ApaG is a small bacterial protein, here from Bordetella parapertussis. Its site for this antibody Fv lay mostly on β-strands, with adjoining loops and a short helical stretch.

Target sequence: MSNRERPVKPYDLTVSVTPRYVPEQSDPSQQQYVFAYTVRITNTGSHPAQVISRHWIITDGEERVQEVRGLGVVGQQPLLAPGETFEYTSGCPLPTPIGTMRGTYHCVGENGIPFEVPIAEFLLAMPRTLH

Starting Fv: VH: EVQLVQSGAEVKKPGESLKISCKGSGYTFTDYYIGWVRQMPGKGLEWMGIIDPEDSGTRYSPSFQGQVTISADKSISTAYLQWSSLKASDTAMYYCARVENSSVLGLYFDYWGQGTLVTVSS VL: QSVLTQPPSVSGAPGQRVTISCTGSSSYPLLYLLVHWYQQLPGTAPKLLIYGNFKRPSGVPDRFSGSKSGTSASLAITGLQSEDEADYYCQSNYFDNNIAVFGGGTKLTVL

Modelled complex:
Amino acid sequence: MSNRERPVKPYDLTVSVTPRYVPEQSDPSQQQYVFAYTVRITNTGSHPAQVISRHWIITDGEERVQEVRGLGVVGQQPLLAPGETFEYTSGCPLPTPIGTMRGTYHCVGENGIPFEVPIAEFLLAMPRTLH
Amino acid sequence: EVQLVQSGAEVKKPGESLKISCKGSGYTFTDYYIGWVRQMPGKGLEWMGIIDPEDSGTRYSPSFQGQVTISADKSISTAYLQWSSLKASDTAMYYCARVENSSVLGLYFDYWGQGTLVTVSS
Amino acid sequence: QSVLTQPPSVSGAPGQRVTISCTGSSSYPLLYLLVHWYQQLPGTAPKLLIYGNFKRPSGVPDRFSGSKSGTSASLAITGLQSEDEADYYCQSNYFDNNIAVFGGGTKLTVL
């Protein structure tokens, strides 16, 4: 039997993202499809770590790509104690009913050493109405 | 009805301090941010920063960080913009505005005060 | 200079349609951003005219409309009236950073 438990890393942040379509802010007749995405960043390591910057790669249904880089997340650089979660919601308006987001958070441990945290690709999709 | 009423015009000399006010009414003051916008004579609108009146948390435009202080007194539904030492280049119209803080739409300014003209001259 | 570019002026005759553009730059592309519009009548405070690219607040006539295509947003005014003579500003936010940015403004003259 394999041991599925692993040692707690000194510096480790995990990311989960919950996207949703926002119909009240969208207008398909004008090719505006607004999505919200809620990010939860949890310190799963044993030492404090800080989120410094983000890099987003946004792709729409016509394969147009925009990259976004900059300091912080929603104007903050959260310092997370072990077990602590930082949550935020932001919007992504697309010209297509489908697209994706992926990226990276750039972080620093309390020891001053930088590390990266991947943001796994997630789908932005307008729900289809059943007949 | 939502209203933002600003303090009256000011004529000042360089080096003087100044604190101007913005009083909100017709809504729950602590439910919305208050933003400050500068308009230099003959120029466009510039966002200066915002405050959450509930906890006095502030965020400044990078161009204005360290140049002004934004504060609020929620007990009297009033936000403030303050300079410790005015410069001639601070001569402008200053607007306060109520900020819809939609996490999805970003910041936008749904109701505006009438403006406070600040003139700084020798 | 603002990262959002608007024409400095536009003009039209009463009853006509005019449009005012708002275009991002390579350092501030509008492709996945929302745009809001404000009207500033001479000697008055700005007023919210359009939000979320196309939505009108209560009390704004439907002859004002907003749209967005790619990296450019547009404000359209139909049935132009002399009272529409004003400055018009677009405004957006940096993506997921809640930092507002205004365009340089457009003066609309009604001939």

Residues are numbered sequentially along each chain. All structures and binding outcomes here were predicted by computation, and none was measured experimentally.

## Trial 1: Heavy-chain 103

Heavy-chain Ser103→Lys, in CDR-H3, made the Fv slightly more likely to bind, by the model, and was kept. Lysine still touched target Thr89 but lost serine's backbone hydrogen bond to Gly91, while light-chain Phe54 reached target Gln30. These shifts did not clearly explain the gain.

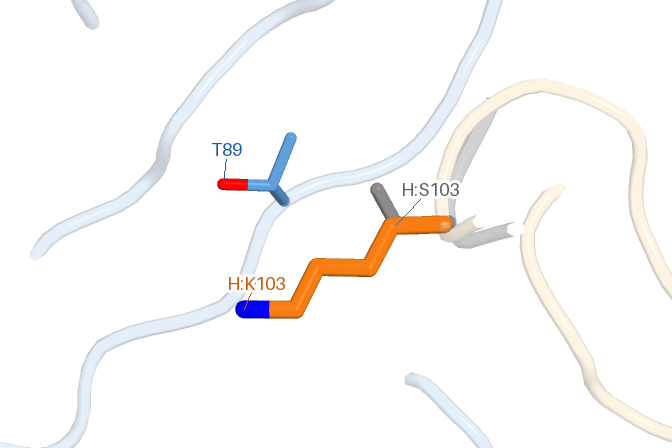
Heavy-chain Ser103→Lys, with the old side chain gray, the new one orange and target Thr89 blue. Dashes in these pictures mark polar contacts in a single prediction; the discussion ignores those that don't recur across predictions.

## Trial 2: Light-chain 94 and 95

With light-chain Tyr94→Asn and Phe95→His in CDR-L3, predicted binding became far less likely. Phe95 had nestled among target Tyr37, Trp56, Ile58, Val68, Cys92 and Met101; histidine retained only Val68 and added a hydrogen bond to Gln66. Neither residue at 94 touched the target steadily, but that did not rule out a role in the loss.

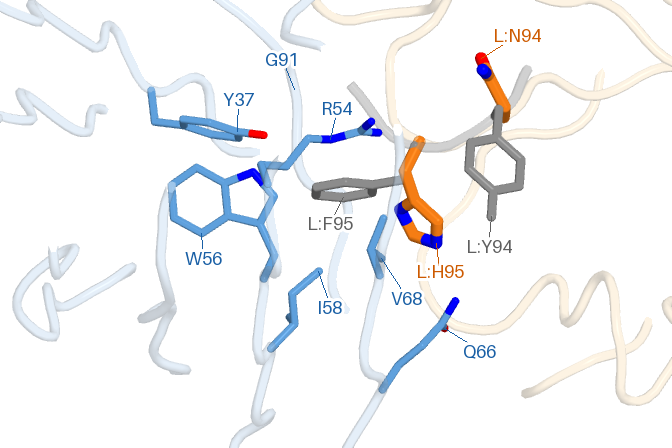
Light-chain Tyr94→Asn and Phe95→His near target Trp56, Gln66 and Val68.

## Trial 3: Heavy-chain 103, light-chain 34 and 97

Heavy-chain Lys103→Pro with light-chain Leu34→Phe and Asn97→Asp was more likely to bind, by the model, and became the best design so far. Proline stayed against target Thr89. The larger Phe34, in CDR-L1, covered target Val34 and Gly91 as well as Pro93. Asp97 preserved the hydrogen bond to target Gly75 and added a salt bridge to Arg54. Both packing and charge pairing plausibly helped, though no mutation was isolated.

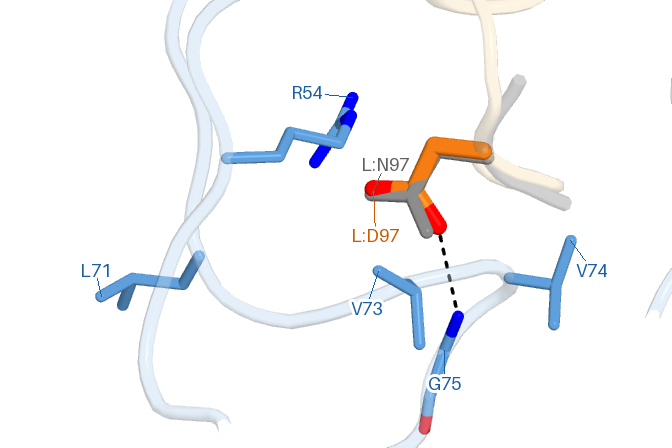
Light-chain Asn97→Asp near target Arg54 and Gly75.

## Trial 4: Light-chain 54

Light-chain Phe54→Asn, in CDR-L2, left the modelled chance of binding about the same and was not kept. A hydrogen bond to target Gln30 replaced the ring's contacts with Ser26, Asp27, Gln30 and Gln32, suggesting that this polar loop did not require an aromatic partner.

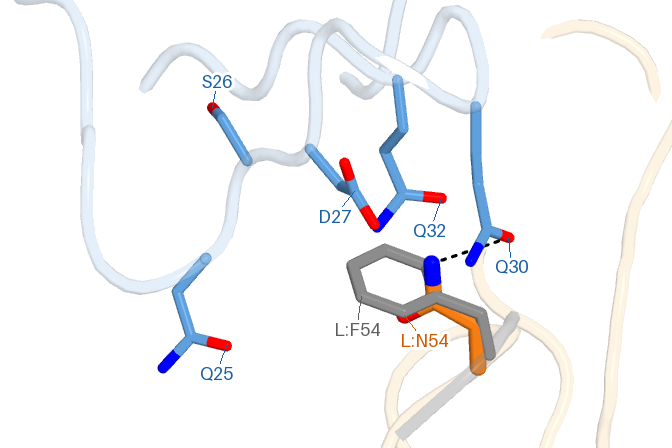
Light-chain Phe54→Asn beside target Asp27, Gln30 and Gln32.

## Trial 5: Light-chain 32

After light-chain Tyr32→Phe, in CDR-L1, the model found binding about equally likely, and tyrosine stayed. The ring still lay against target Ile58, Asp60, Gln66, Leu94 and Pro95. Removing the hydroxyl eliminated hydrogen bonds to Asp60 and the Arg64 backbone, apparently at little cost.

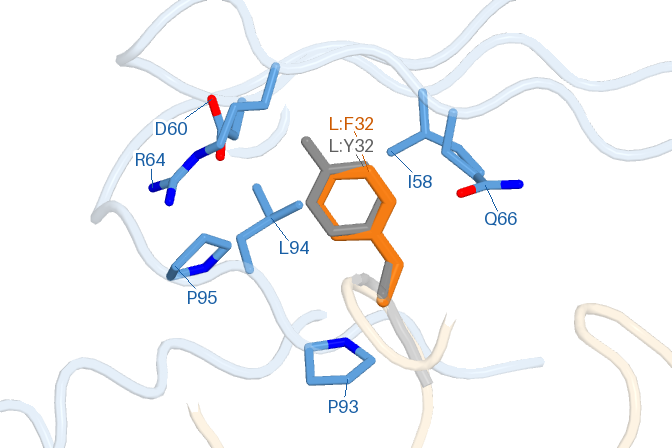
Light-chain Tyr32→Phe among target Ile58, Asp60 and Arg64.

## Trial 6: Heavy-chain 103, light-chain 55 and 96

Heavy-chain Pro103→Ala with light-chain Lys55→His and Asp96→Arg was predicted to be far less likely to bind and was dropped. The Fv could not be placed reliably, leaving its new contacts unknown. Asp96 had formed a salt bridge with target Arg54 and hydrogen bonds with Tyr37, Trp56 and Tyr88, so charge reversal was a plausible but unproven cause.

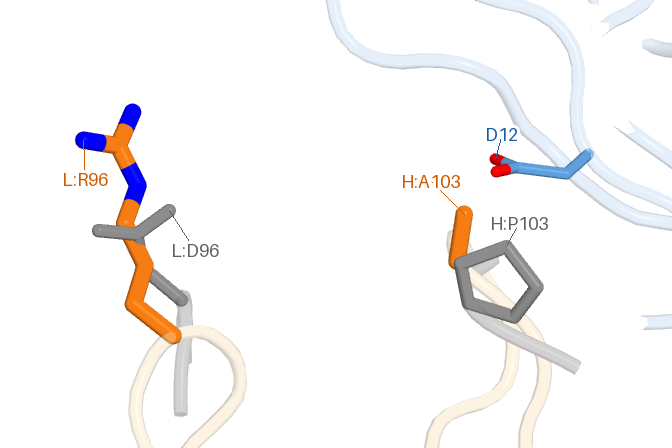
Light-chain Asp96→Arg and heavy-chain Pro103→Ala with target Asp12, the earlier Fv overlaid on the variant's pose.

## Trial 7: Light-chain 52 and 54

Light-chain Gly52→Tyr and Phe54→Lys made binding far less likely in the model and were discarded. Tyrosine lost glycine's backbone hydrogen bond to target Gln32 and only grazed the surface. Lysine formed a salt bridge with target Asp27 but gave up the ring's broader contact. Bulk at 52 may have unsettled CDR-L2.

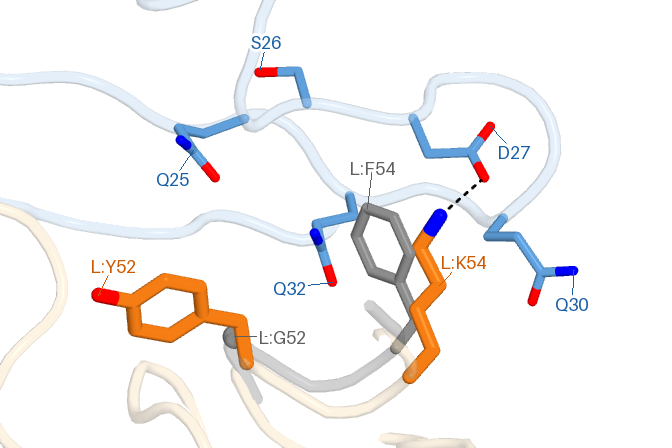
Light-chain Gly52→Tyr and Phe54→Lys near target Asp27 and Gln32.

## Trial 8: Heavy-chain 104

Heavy-chain Val104→Thr was far less likely to bind, by the model, so valine remained. Valine had only brushed target Val34, Ala36, Ser90 and Gly91; threonine rested on Ala36 and Gly91 and hydrogen-bonded to Gln25. Those contacts did not explain the drop, although a hydroxyl may be costly to bury in partly nonpolar surroundings.

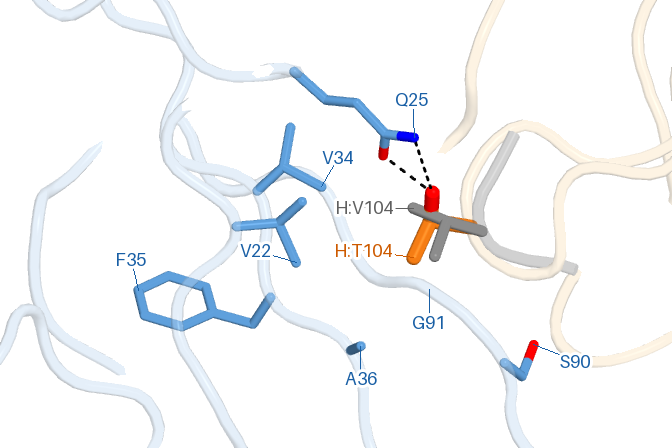
Heavy-chain Val104→Thr among target Gln25, Ala36 and Gly91.

## Trial 9: Light-chain 29 and 97

Light-chain Pro29→His and Asp97→Tyr sharply lowered the predicted likelihood of binding and were set aside. Histidine, like proline, touched target Gln66. Tyrosine spread over target Leu71, Gly72, Val73 and Gly75 but lost the Arg54 salt bridge, possibly an unfavorable trade.

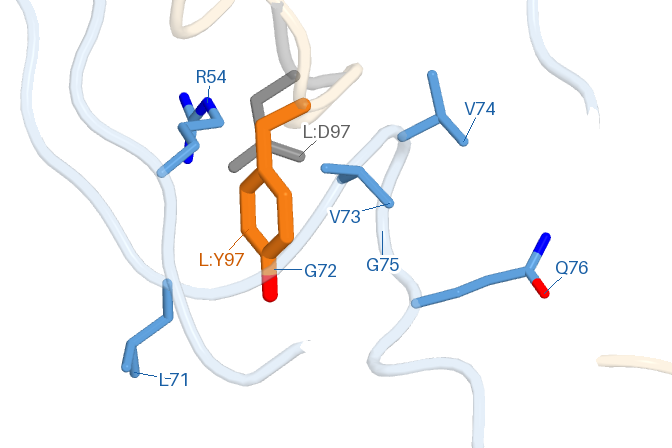
Light-chain Asp97→Tyr near target Arg54, Leu71 and Gly75.

## Trial 10: Light-chain 32

Light-chain Tyr32→Asn hardly changed the computed likelihood of binding and was not adopted. Asparagine kept contact with target Ile58 and Gln66 but left Asp60, Leu94 and Pro95. New contact with Cys92 and a hydrogen bond to the Pro93 backbone may have compensated.

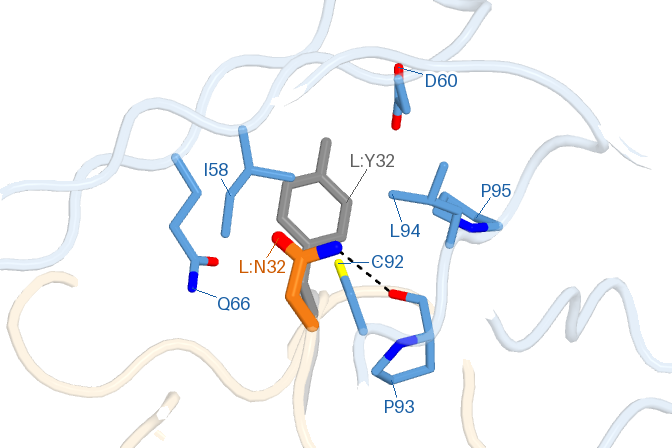
Light-chain Tyr32→Asn near target Ile58, Cys92 and Pro93.

## Trial 11: Heavy-chain 59 and 105

With heavy-chain Arg59→Asn and Leu105→Ser, the Fv was about as likely to bind, by the model, and neither was retained. In CDR-H2, Asn59 exchanged packing against target Gly75 for a hydrogen bond to its backbone. The smaller Ser105 nearly lost target Gln25, but heavy-chain Val104 picked up that contact.

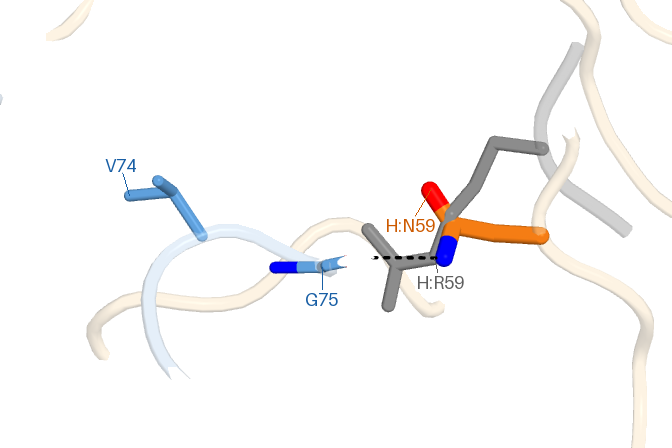
Heavy-chain Arg59→Asn beside target Val74 and Gly75.

## Trial 12: Heavy-chain 59 and 105, light-chain 54

Combining heavy-chain Arg59→Ser and Leu105→Asn with light-chain Phe54→Ser made predicted binding far less likely, and the set was rejected. No dependable placement emerged. The original side chains had met target Gly75, Gln25 and the loop around Asp27, respectively; shrinking all three may have removed too much support.

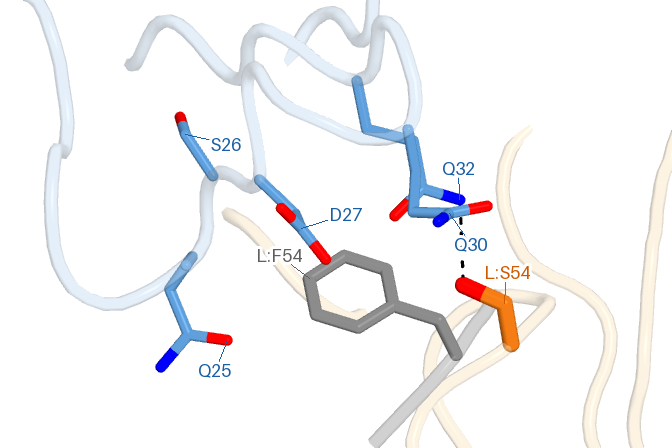
Light-chain Phe54→Ser with target Ser26, Asp27 and Gln32.

## Trial 13: Light-chain 34 and 97

Light-chain Phe34→Leu and Asp97→Phe gave a variant far less likely to bind, by the model, and were not kept. Leucine held target Pro93 but lost Val34 and Gly91. Phe97 touched target Arg54 and Gly70 without aspartate's salt bridge or hydrogen bond to Gly75. Either loss could have mattered.

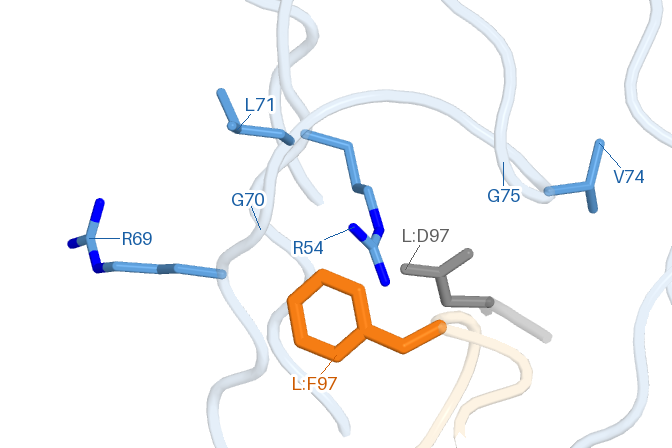
Light-chain Asp97→Phe near target Arg54 and Gly70.

## Trial 14: Light-chain 29, 54 and 95

Light-chain Pro29→Gln, Phe54→Asn and Phe95→Gln made modelled binding less likely, leaving the best design so far unchanged. All three formed hydrogen bonds: Gln29 through its backbone to target Gln66, Asn54 to target Gln30 and Gln32, and Gln95 to target Tyr37 and Gly91. Reduced packing and the loss of light-chain Asp96's salt bridge to target Arg54 may have outweighed them.

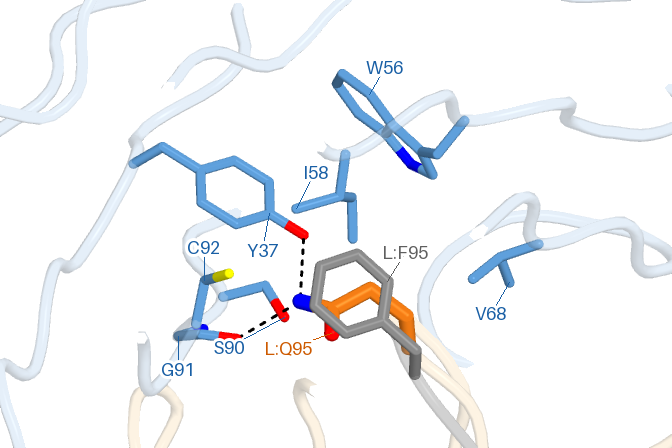
Light-chain Phe95→Gln among target Tyr37, Ile58 and Gly91.

## Trial 15: Heavy-chain 103

Heavy-chain Pro103→Thr left predicted binding about as likely as before, and proline stayed. Both residues leaned on target Thr89, suggesting that proline's rigid ring was dispensable.

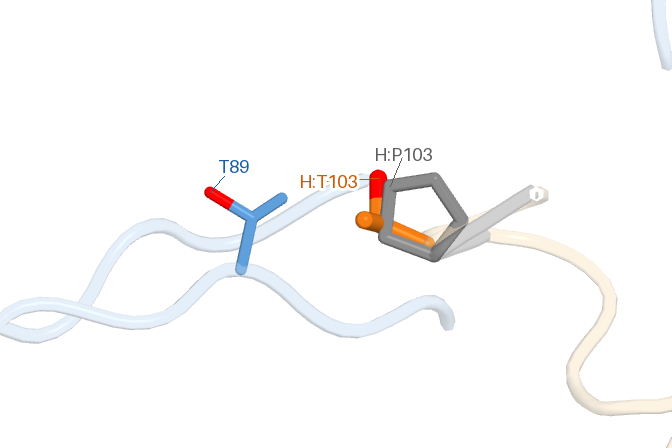
Heavy-chain Pro103→Thr beside target Thr89.

## Trial 16: Light-chain 29 and 95

Light-chain Pro29→Asn and Phe95→His made the Fv more likely to bind, by the model, and both were kept. Asn29 maintained contact with target Gln66 and added a hydrogen bond to it, as did the light-chain Ser26 backbone. His95 retained its backbone bond to target Arg54 but packed only against Val68, which light-chain Tyr94 now also touched. Since His95 appeared in trial 2 as well, its accompanying mutation probably mattered.

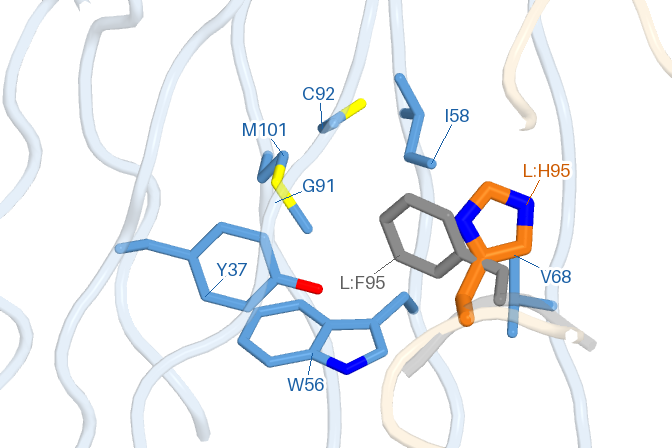
Light-chain Phe95→His among target Tyr37, Trp56 and Val68.

## What the predictions favored

The best design overall came from trial 16 and was far more likely to bind than the start, by the model. It carried heavy-chain Pro103 and light-chain Asn29, Phe34, His95 and Asp97.

Final Fv: VH: EVQLVQSGAEVKKPGESLKISCKGSGYTFTDYYIGWVRQMPGKGLEWMGIIDPEDSGTRYSPSFQGQVTISADKSISTAYLQWSSLKASDTAMYYCARVENSPVLGLYFDYWGQGTLVTVSS VL: QSVLTQPPSVSGAPGQRVTISCTGSSSYNLLYLFVHWYQQLPGTAPKLLIYGNFKRPSGVPDRFSGSKSGTSASLAITGLQSEDEADYYCQSNYHDDNIAVFGGGTKLTVL

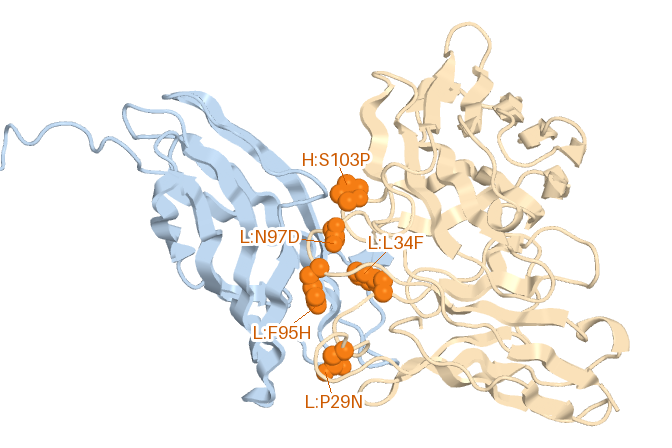
The final complex, with ApaG pale blue, the Fv pale orange and side chains differing from the start as orange spheres.

The light chain carried most of the predicted interface. The predictions favored aspartates at light-chain 96 and 97, the first hydrogen-bonding to target Tyr37, Trp56, Tyr88 and Ser90, the second pairing with Arg54. They also favored light-chain Phe34 against target Val34 and Pro93, glycine at light-chain 52 beside target Gln32, and light-chain Asn29 facing target Gln66, combined with light-chain Tyr94 and His95. These preferences all came from grouped mutations.

Single mutations showed latitude at light-chain 32 and 54 and heavy-chain 103, but a strong predicted preference for nonpolar valine over threonine at heavy-chain 104. The model disfavored combinations with arginine at light-chain 96, an aromatic residue at 52 or 97, or asparagine at 94, as well as shrinking heavy-chain 59 and 105 and light-chain 54 together.